Designing a nanobody against a Pseudomonas FKBP-type isomerase

The target is the probable FKBP-type 16 kDa peptidyl-prolyl cis-trans isomerase from Pseudomonas fluorescens.

Target sequence: MTDQVLAEQRIGQNTEVTLHFALRLENGDTVDSTFDKAPATFKVGDGNLLPGFEAALFGFKAGDKRTLQILPENAFGQPNPQNVQIIPRSQFQNMDLSEGLLVIFNDAANTELPGVVKAFDDAQVTIDFNHPLAGKTLTFDVEIIDVKAL

Starting nanobody binder, numbered sequentially like the target: EVQLVESGGGVVQPGRSLRLSCAASGFTFSYYNMHWVRQAPGKGLEWIGNINYIGLTNYNPSLKSLVTISRDDSTNTLYLQMNSLRAEDTAIYYCARGKLTLSGRLTDELDYWGKGTLVTVSS

Co-folded model of the target and the binder:
Amino acid sequence: MTDQVLAEQRIGQNTEVTLHFALRLENGDTVDSTFDKAPATFKVGDGNLLPGFEAALFGFKAGDKRTLQILPENAFGQPNPQNVQIIPRSQFQNMDLSEGLLVIFNDAANTELPGVVKAFDDAQVTIDFNHPLAGKTLTFDVEIIDVKAL
Amino acid sequence: EVQLVESGGGVVQPGRSLRLSCAASGFTFSYYNMHWVRQAPGKGLEWIGNINYIGLTNYNPSLKSLVTISRDDSTNTLYLQMNSLRAEDTAIYYCARGKLTLSGRLTDELDYWGKGTLVTVSS
Repeated sequence: MTDQVLAEQRIGQNTEVTLHFALRLENGDTVDSTFDKAPATFKVGDGNLLPGFEAALFGFKAGDKRTLQILPENAFGQPNPQNVQIIPRSQFQNMDLSEGLLVIFNDAANTELPGVVKAFDDAQVTIDFNHPLAGKTLTFDVEIIDVKAL
Repeated sequence: EVQLVESGGGVVQPGRSLRLSCAASGFTFSYYNMHWVRQAPGKGLEWIGNINYIGLTNYNPSLKSLVTISRDDSTNTLYLQMNSLRAEDTAIYYCARGKLTLSGRLTDELDYWGKGTLVTVSS
């Protein structure tokens, strides 16, 4: 009786979850994973885990293994076209450019701004300052290890 | 300019709890994995754990029962909660930023470090 109740604790408000996960792009590239190291932890409702990821886990219990798709609206949103800028090629001097290259810029307040090369030619470079995962559907592979009532 | 400023250190009695803070500025905090690392006197660096940019945490297995890492992206602040402190937890505690392209493991590149805050666990 008591063991069945503990085995049925499900992810929900006021629970702490321990899990293995892998976060992958559609092309199969792994963004992050715990499967070869210690598992990750979060507390439901504390505001740390992005809401779309948290909601995707509701109702699961220890022992569950799932592959979930997280659409952009539930992850990092759609890219804002206004965060894409065209910058003169001359500002990149001797840099070997390639599509997908991460370049670090500094604004007038010396705040670091990462941007990704979207396209370039001899005259100009298109830089995307959106979150690197904006617009991407993510695969969230999970293995729930423990769910503990708080 | 990227800055990481730790606070909350000091002298604390064994068995007590302590919460450290790391104030971040000069970068888009919510994009980055953030780490805590410590260095006890005369010892090497010991990775405590991290919290990634989607909010999941990983801990050094030897410390997982002692520590909790959290972040508040609205205030650009990283936290380390330490419980049941012992004399061997005496160390300088550093906040560090994971490079954007990697998972944020200690063996991955940590590109900016704070100056640290000293925690002394003593009677």

All structures and binding effects described here are computed predictions, and none has been measured.

Is the binder's G26E mutant a gain, a loss or neutral for binding? A predicted loss. The swap puts a negative charge in place of a flexible CDR1 glycine. Neither version can be placed reliably on the target, so contacts cannot explain the result. The starting design remains the running best.

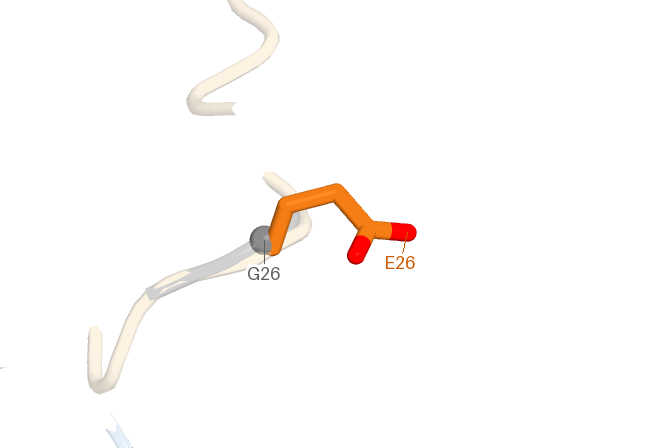
G26E, with the old binder laid onto the new pose and no target residue near enough to draw; close-ups show old side chains in gray, new ones in orange and target residues in blue. These views use one predicted model apiece and draw its polar contacts as dashes; the text counts only contacts that most of the models share.

What consequence do Y31F and Y53L have for binding? Predicted binding becomes far stronger, and the binder now adopts a well-defined pose. Phe31 in CDR1 rests against target Leu102, His131, Pro132 and Leu133, while Leu53 in CDR2 meets target Phe76. These largely nonpolar surfaces plausibly suit side chains without tyrosine's hydroxyl, although neither swap can be credited alone. Both enter the running best.

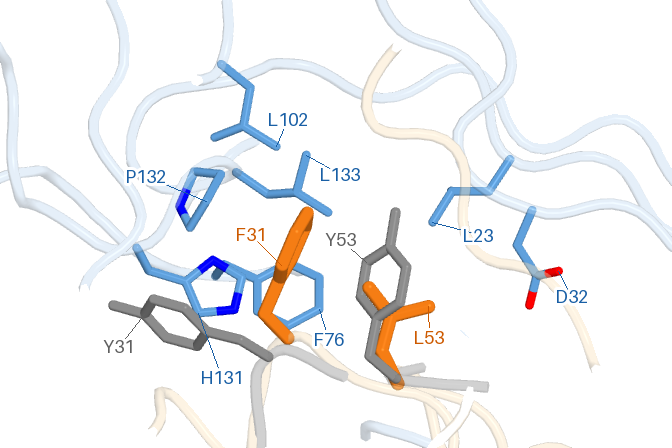
Y31F and Y53L, with target residues including Phe76, Leu102, His131, Pro132 and Leu133.

If L106I is introduced, is binding predicted to drop? Yes, sharply. Leu106 in CDR3 forms a backbone hydrogen bond with target Val31, whereas isoleucine only grazes that residue. Isoleucine branches closer to the main chain, which may disturb the geometry this bond needs. Other contacts shift too, and binder Asn33 loses its bond to target Asp32. Leucine stays.

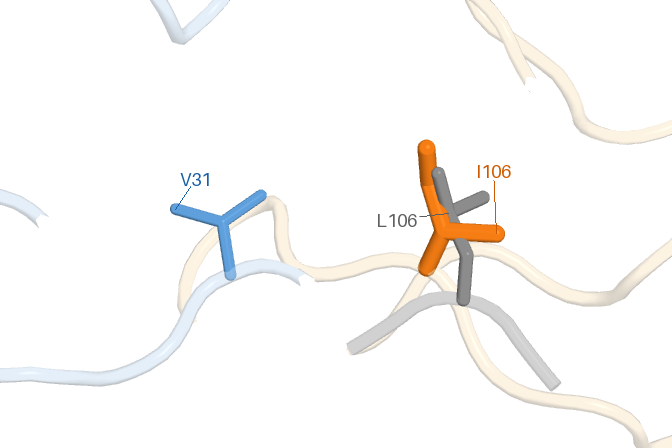
L106I beside target Val31.

Does the mutant with L53I and I54F count as a gain, a loss or neutral? A predicted loss. Binder residue 53 still meets target Phe76. Its CDR2 neighbor Ile54 occupies a hydrophobic pocket of target Leu49, Leu50, Phe53, Phe76 and Phe140, where phenylalanine trades target Leu49 for Phe21 and Leu23. The ring may reseat the loop unfavorably, but either swap could be responsible, and neither is kept.

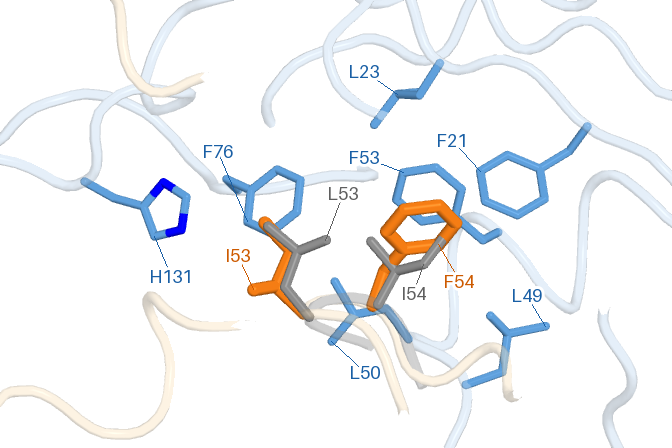
L53I and I54F, with target residues including Phe21, Leu23, Leu49, Leu50, Phe53 and Phe76.

What do N58S and L100M do to binding? It is predicted to become slightly stronger. In CDR2, Asn58 hydrogen-bonds to the backbone of target Ala38 and Pro39, and serine retains only the Pro39 bond. In CDR3, Leu100 just brushes target Leu102 and Ile104, while methionine settles against target Leu102. Its longer, more flexible chain may fit better, though the swaps are not tested separately. Both are carried forward.

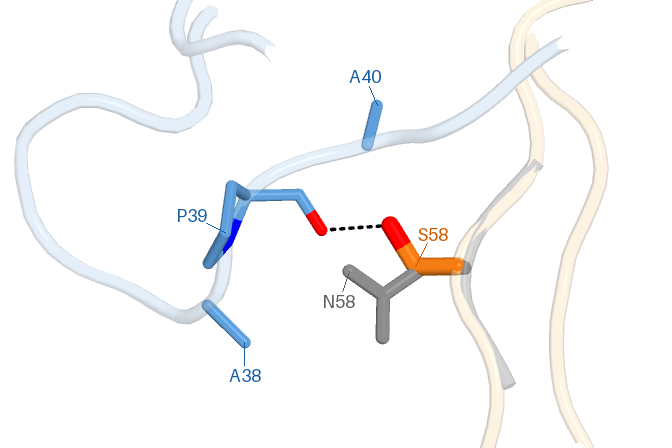
N58S beside target Ala38, Pro39 and Ala40.

With Y32S in place, is binding predicted to drop? No, it is predicted to rise. Tyr32 in CDR1 has only marginal contact with target Ile104 and Glu112, and serine has no lasting contact at all. Nearby, binder Ser30 gains a backbone hydrogen bond to target His131, and binder Phe31 exchanges target Leu102 for Val31. Removing a bulky, little-used ring may let the loop sit better. Ser32 joins the running best.

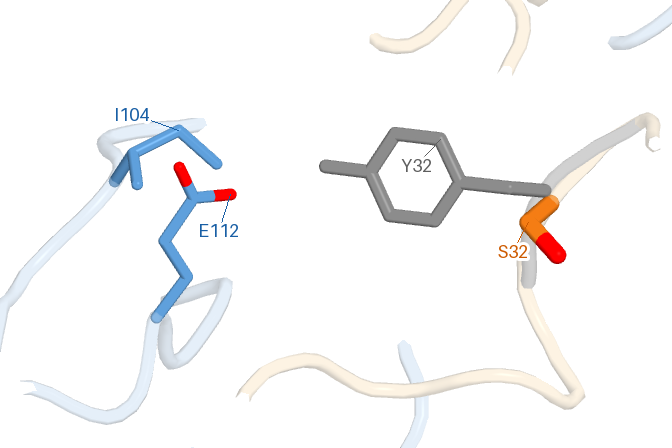
Y32S with target Ile104 and Glu112.

Is pairing I54Y with T57I a gain, a loss or neutral? A large predicted loss. Binder Tyr54 reaches target Phe21 and Leu23 and bonds to Asp32, but gives up the pocket's Leu49, Phe53 and Phe140. Further along CDR2, Thr57 hydrogen-bonds with target Thr41 through both side chain and backbone. Isoleucine, lacking a hydroxyl, keeps only the link between backbones. Either change could be costly, and both are discarded.

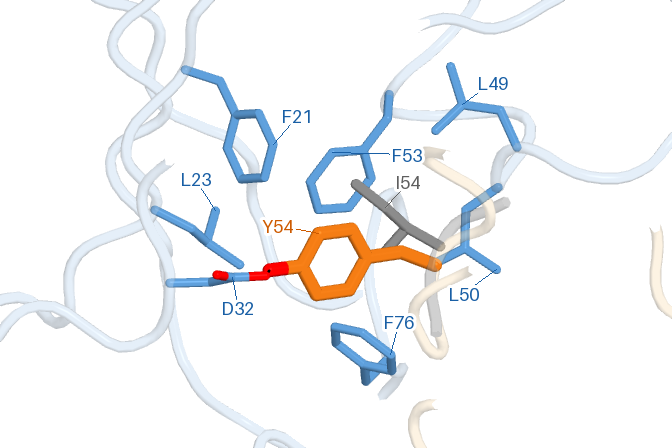
I54Y among target Phe21, Leu23, Asp32, Leu49, Leu50, Phe53 and Phe76.

How do G26R and F27Y affect binding? Predicted binding is essentially unchanged. In CDR1, Arg26 preserves glycine's backbone bond with target Glu112 and adds contact with target Thr111, while Tyr27 lies more firmly against Glu112 than phenylalanine does. Losses elsewhere may offset this, as binder Glu1 lets go of target Ala109 and binder Met100 of target Leu102. The running best stands.

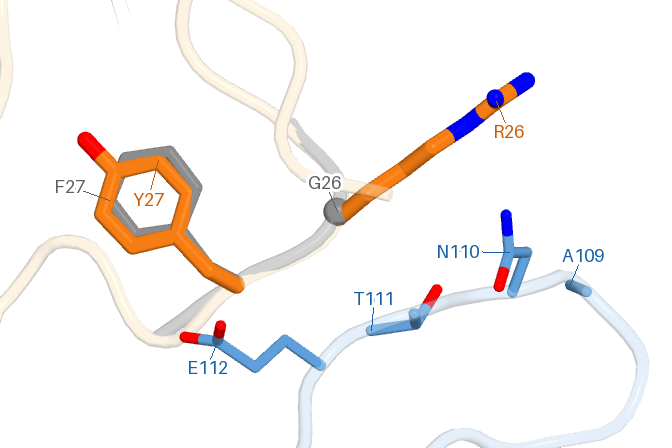
G26R and F27Y with target Ala109, Asn110, Thr111 and Glu112.

Assuming S30G and L56Y are introduced, is binding expected to fall? Yes, by a wide margin. Binder Gly30 keeps the backbone bond to target His131 but lacks serine's side-chain bond. In CDR2, Leu56 nestles among target Phe21, Ala40, Phe42 and Leu49, and tyrosine extends to Leu19 and Phe140 as well. That bulk may displace the loop, since binder Ile54 loses target Leu49 and binder Thr57 loses bonds to target Thr41. The two effects cannot be separated, and neither swap stays.

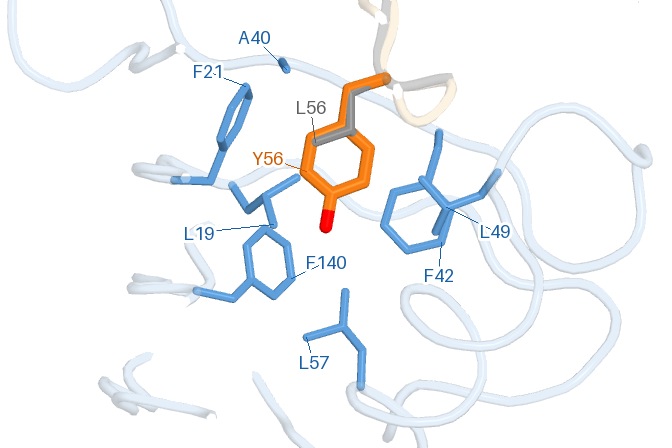
L56Y among target Leu19, Phe21, Ala40, Phe42, Leu49, Leu57 and Phe140.

Should T28F with L102Y be labeled a gain, a loss or neutral? Neutral, by prediction. Thr28 in CDR1 touches target Pro114, and phenylalanine adds target Asn130, His131 and Pro132. The binder's Leu102, in CDR3, skims target Leu101 and Leu102, while tyrosine finds no stable partner. The wider CDR1 contact brings no evident net benefit, so the pair is left out.

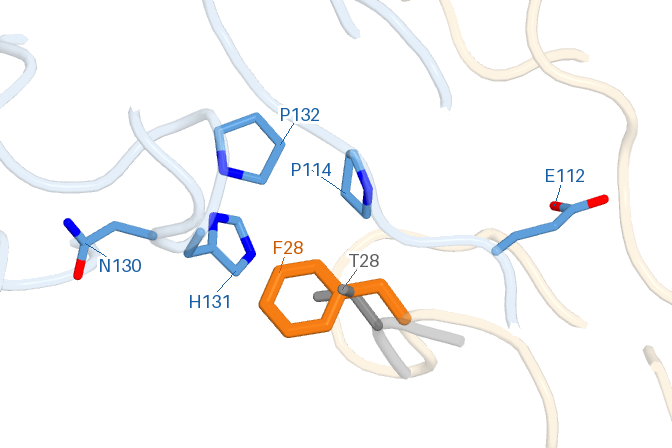
T28F with target Glu112, Pro114, Asn130, His131 and Pro132.

What consequence does I54Y have on its own? Predicted binding becomes far weaker. With Ile54, the binder sits in the hydrophobic pocket and bonds to the backbone of target Leu50. With tyrosine, it no longer has a dependable pose. This swap is therefore harmful even without T57I, probably because a large ring with a polar tip fits the pocket poorly. Isoleucine stays.

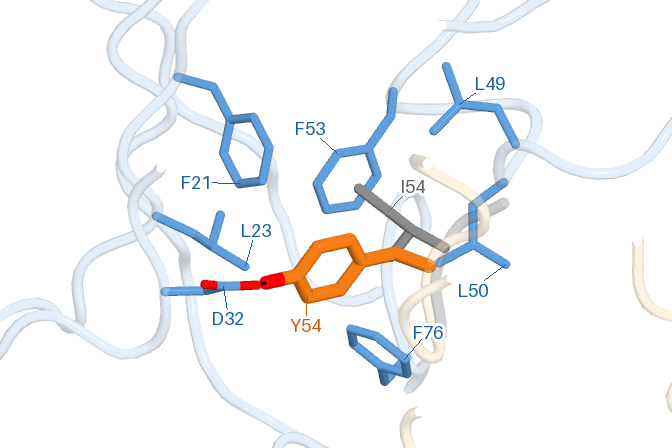
I54Y with target Phe21, Leu23, Asp32, Leu49, Leu50, Phe53 and Phe76.

If I51N and I54W are made together, is binding predicted to drop? Yes, steeply, and again the binder cannot be placed with confidence. In the running best, CDR2's Ile51 only brushes target Asn48, while Ile54 fills the pocket. Tryptophan may be too large there, and a polar residue at 51 could also unsettle the loop. Both are rejected.

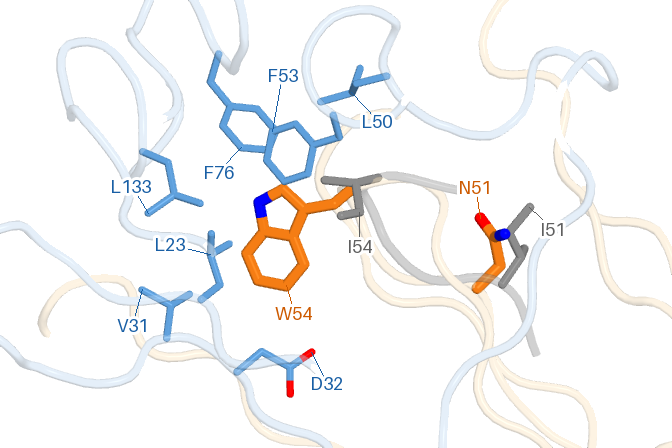
I51N and I54W with target Leu23, Val31, Asp32, Leu50, Phe53, Phe76 and Leu133.

Is the mutant with I54V and L56T a gain, a loss or neutral? A predicted loss. Binder Val54 keeps most of isoleucine's partners but no longer reaches target Phe140. Binder Thr56 holds on to target Phe42 and loses Phe21, Ala40 and Leu49. Together, the smaller side chains probably leave this nonpolar region underfilled, and the running best is unchanged.

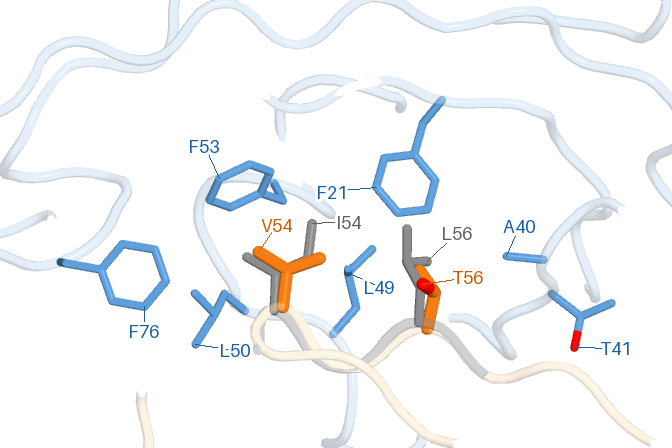
I54V and L56T with target Phe21, Ala40, Thr41, Leu49, Leu50, Phe53 and Phe76.

What does G26Q do to binding? Next to nothing is predicted. Like arginine, binder Gln26 touches target Thr111 and retains the backbone bond with target Glu112, which needs no particular side chain. Binder Glu1 and Val2 lose their respective contacts with target Ala109 and Glu112, perhaps canceling any benefit. Glycine stays.

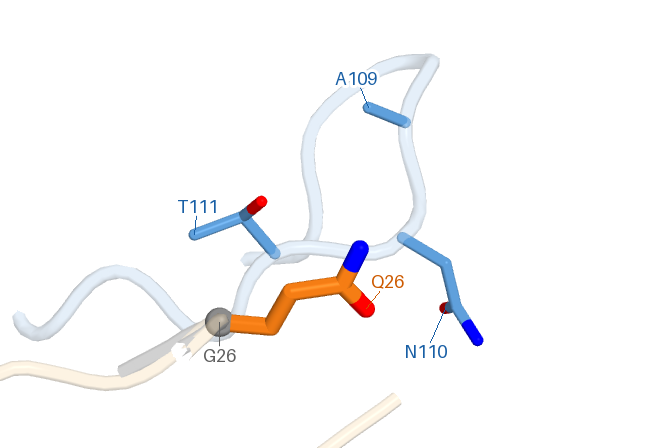
G26Q beside target Ala109, Asn110 and Thr111.

Supposing L53A is introduced, is binding expected to drop? Yes, it is predicted to weaken. Binder Leu53 leans on target Phe76, whereas alanine scarcely reaches that ring or target Leu50. Binder Glu1, Ser30 and Thr57 also lose backbone hydrogen bonds. A methyl group seems too short to brace CDR2 here, so leucine is retained.

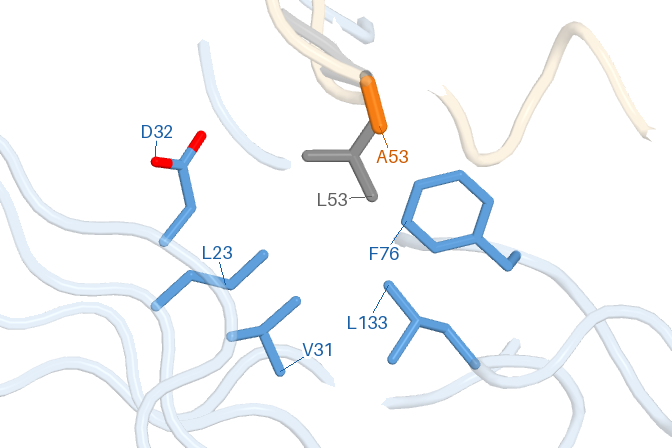
L53A with target Leu23, Val31, Asp32, Phe76 and Leu133.

Do L102P and R105E amount to a gain, a loss or neither? Neither, according to the prediction. In CDR3, Pro102 makes only glancing contact with the target, much as leucine does. Binder Glu105 lies against target Thr30 just as arginine does, suggesting that this contact depends little on charge. The swaps are not adopted.

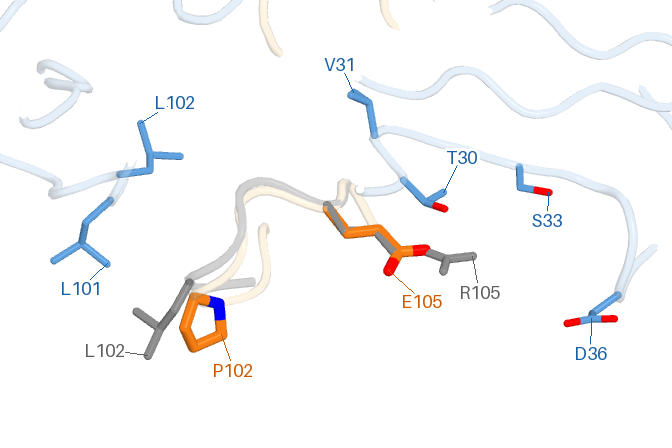
L102P and R105E with target Thr30, Val31, Ser33, Asp36, Leu101 and Leu102.

What effect do N33I and T107L have on binding? It is predicted to stay level. In CDR1, isoleucine cannot make Asn33's hydrogen bond to target Asp32, and CDR3 position 107 has no persistent contact in either form. New packing of binder Leu53 with target Leu23 and binder Leu106 with target Val31 may compensate. Neither swap is kept.

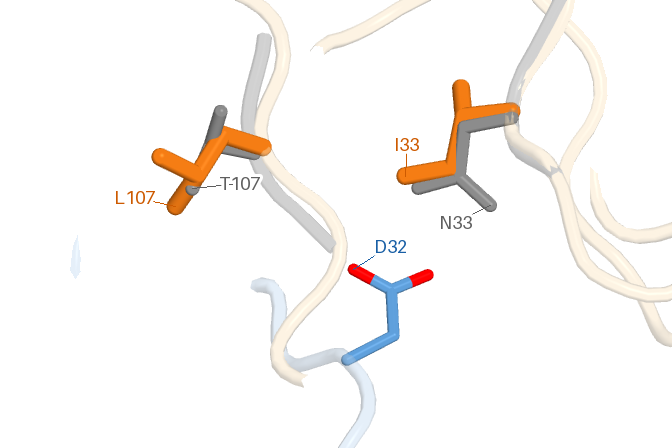
N33I and T107L with target Asp32.

If L110F is introduced, is binding predicted to drop? No, it is predicted to hold steady. Neither side chain at this CDR3 position engages the target consistently, which probably explains the tolerance. Binder Phe31 merely trades target Val31 for Leu102. The running best keeps leucine.

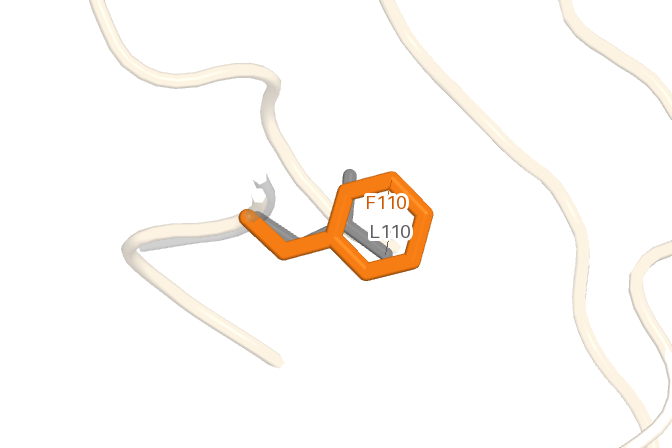
L110F, with no target residue close enough to draw.

Is F29V with R105E a gain, a loss or neutral? A large predicted loss. Binder residue 29 has no sustained target contact before or after, yet its CDR1 neighbors rearrange: Thr28 leaves target Pro114, Ser30 loses its backbone bond to target His131, and Phe31 picks up new partners. Binder Glu105 loosens arginine's contact with target Thr30. Since R105E is tolerated alongside L102P, a likely inference is that Phe29 supports CDR1 from within, though F29V is never tested alone. Both are dropped.

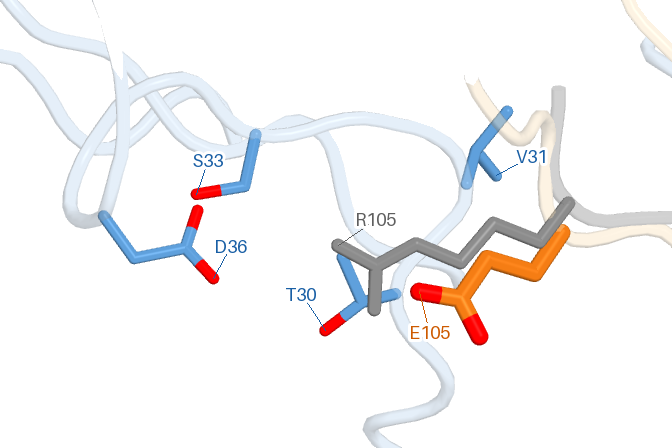
R105E with target Thr30, Val31, Ser33 and Asp36.

Which design comes out best overall? It carries Y31F, Y32S, Y53L, N58S and L100M, has a confidently modeled interface, and is predicted to bind far better than the start.

Final sequence: EVQLVESGGGVVQPGRSLRLSCAASGFTFSFSNMHWVRQAPGKGLEWIGNINLIGLTSYNPSLKSLVTISRDDSTNTLYLQMNSLRAEDTAIYYCARGKMTLSGRLTDELDYWGKGTLVTVSS

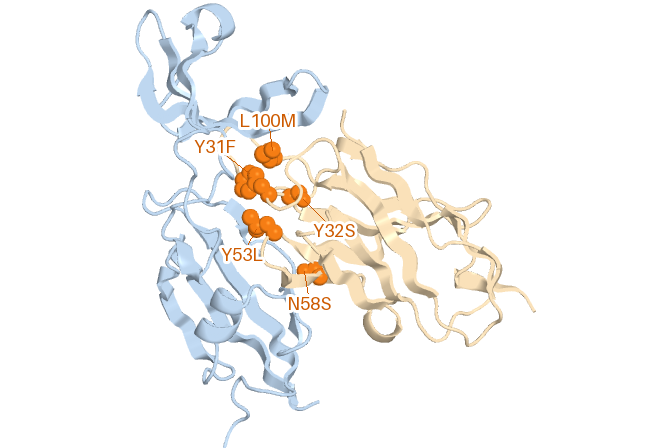
The whole final complex, with the target pale blue, the binder pale orange and side chains that differ from the start as orange spheres.

What does this target want from a binder? The predictions favor a CDR2 built around medium-sized aliphatic side chains: Leu53 against target Phe76, Ile54 in the pocket around target Leu50 and Phe53, and Leu56 beside target Phe21 and Phe42. Polar binder residues flank this core, with Asn52 bonding to target Asp32, Thr57 to target Thr41 and Ser58 to target Pro39.

In CDR1, they favor a nonpolar ring at 31 against target His131, Pro132 and Leu133, a small residue at 32, and retention of Phe29 and Ser30. In CDR3, the favored design places Met100 on target Leu102 and Ile104 and keeps the backbone bond from Leu106 to target Val31. Binder Arg97 and Asp108 form salt bridges with target Glu112 and Lys37, respectively, although no mutant tests them.

The predictions argue against tyrosine at binder position 54, alanine at 53 and isoleucine at 106, each unfavorable alone. Paired swaps also caution against other rings at 54, enlarging 56, shrinking 54 and 56 together, and removing the hydroxyl at 57. Extra contacts at binder positions 26 to 28 bring no predicted gain, so fitting the pocket while preserving nearby hydrogen bonds appears to matter more than touching additional surface.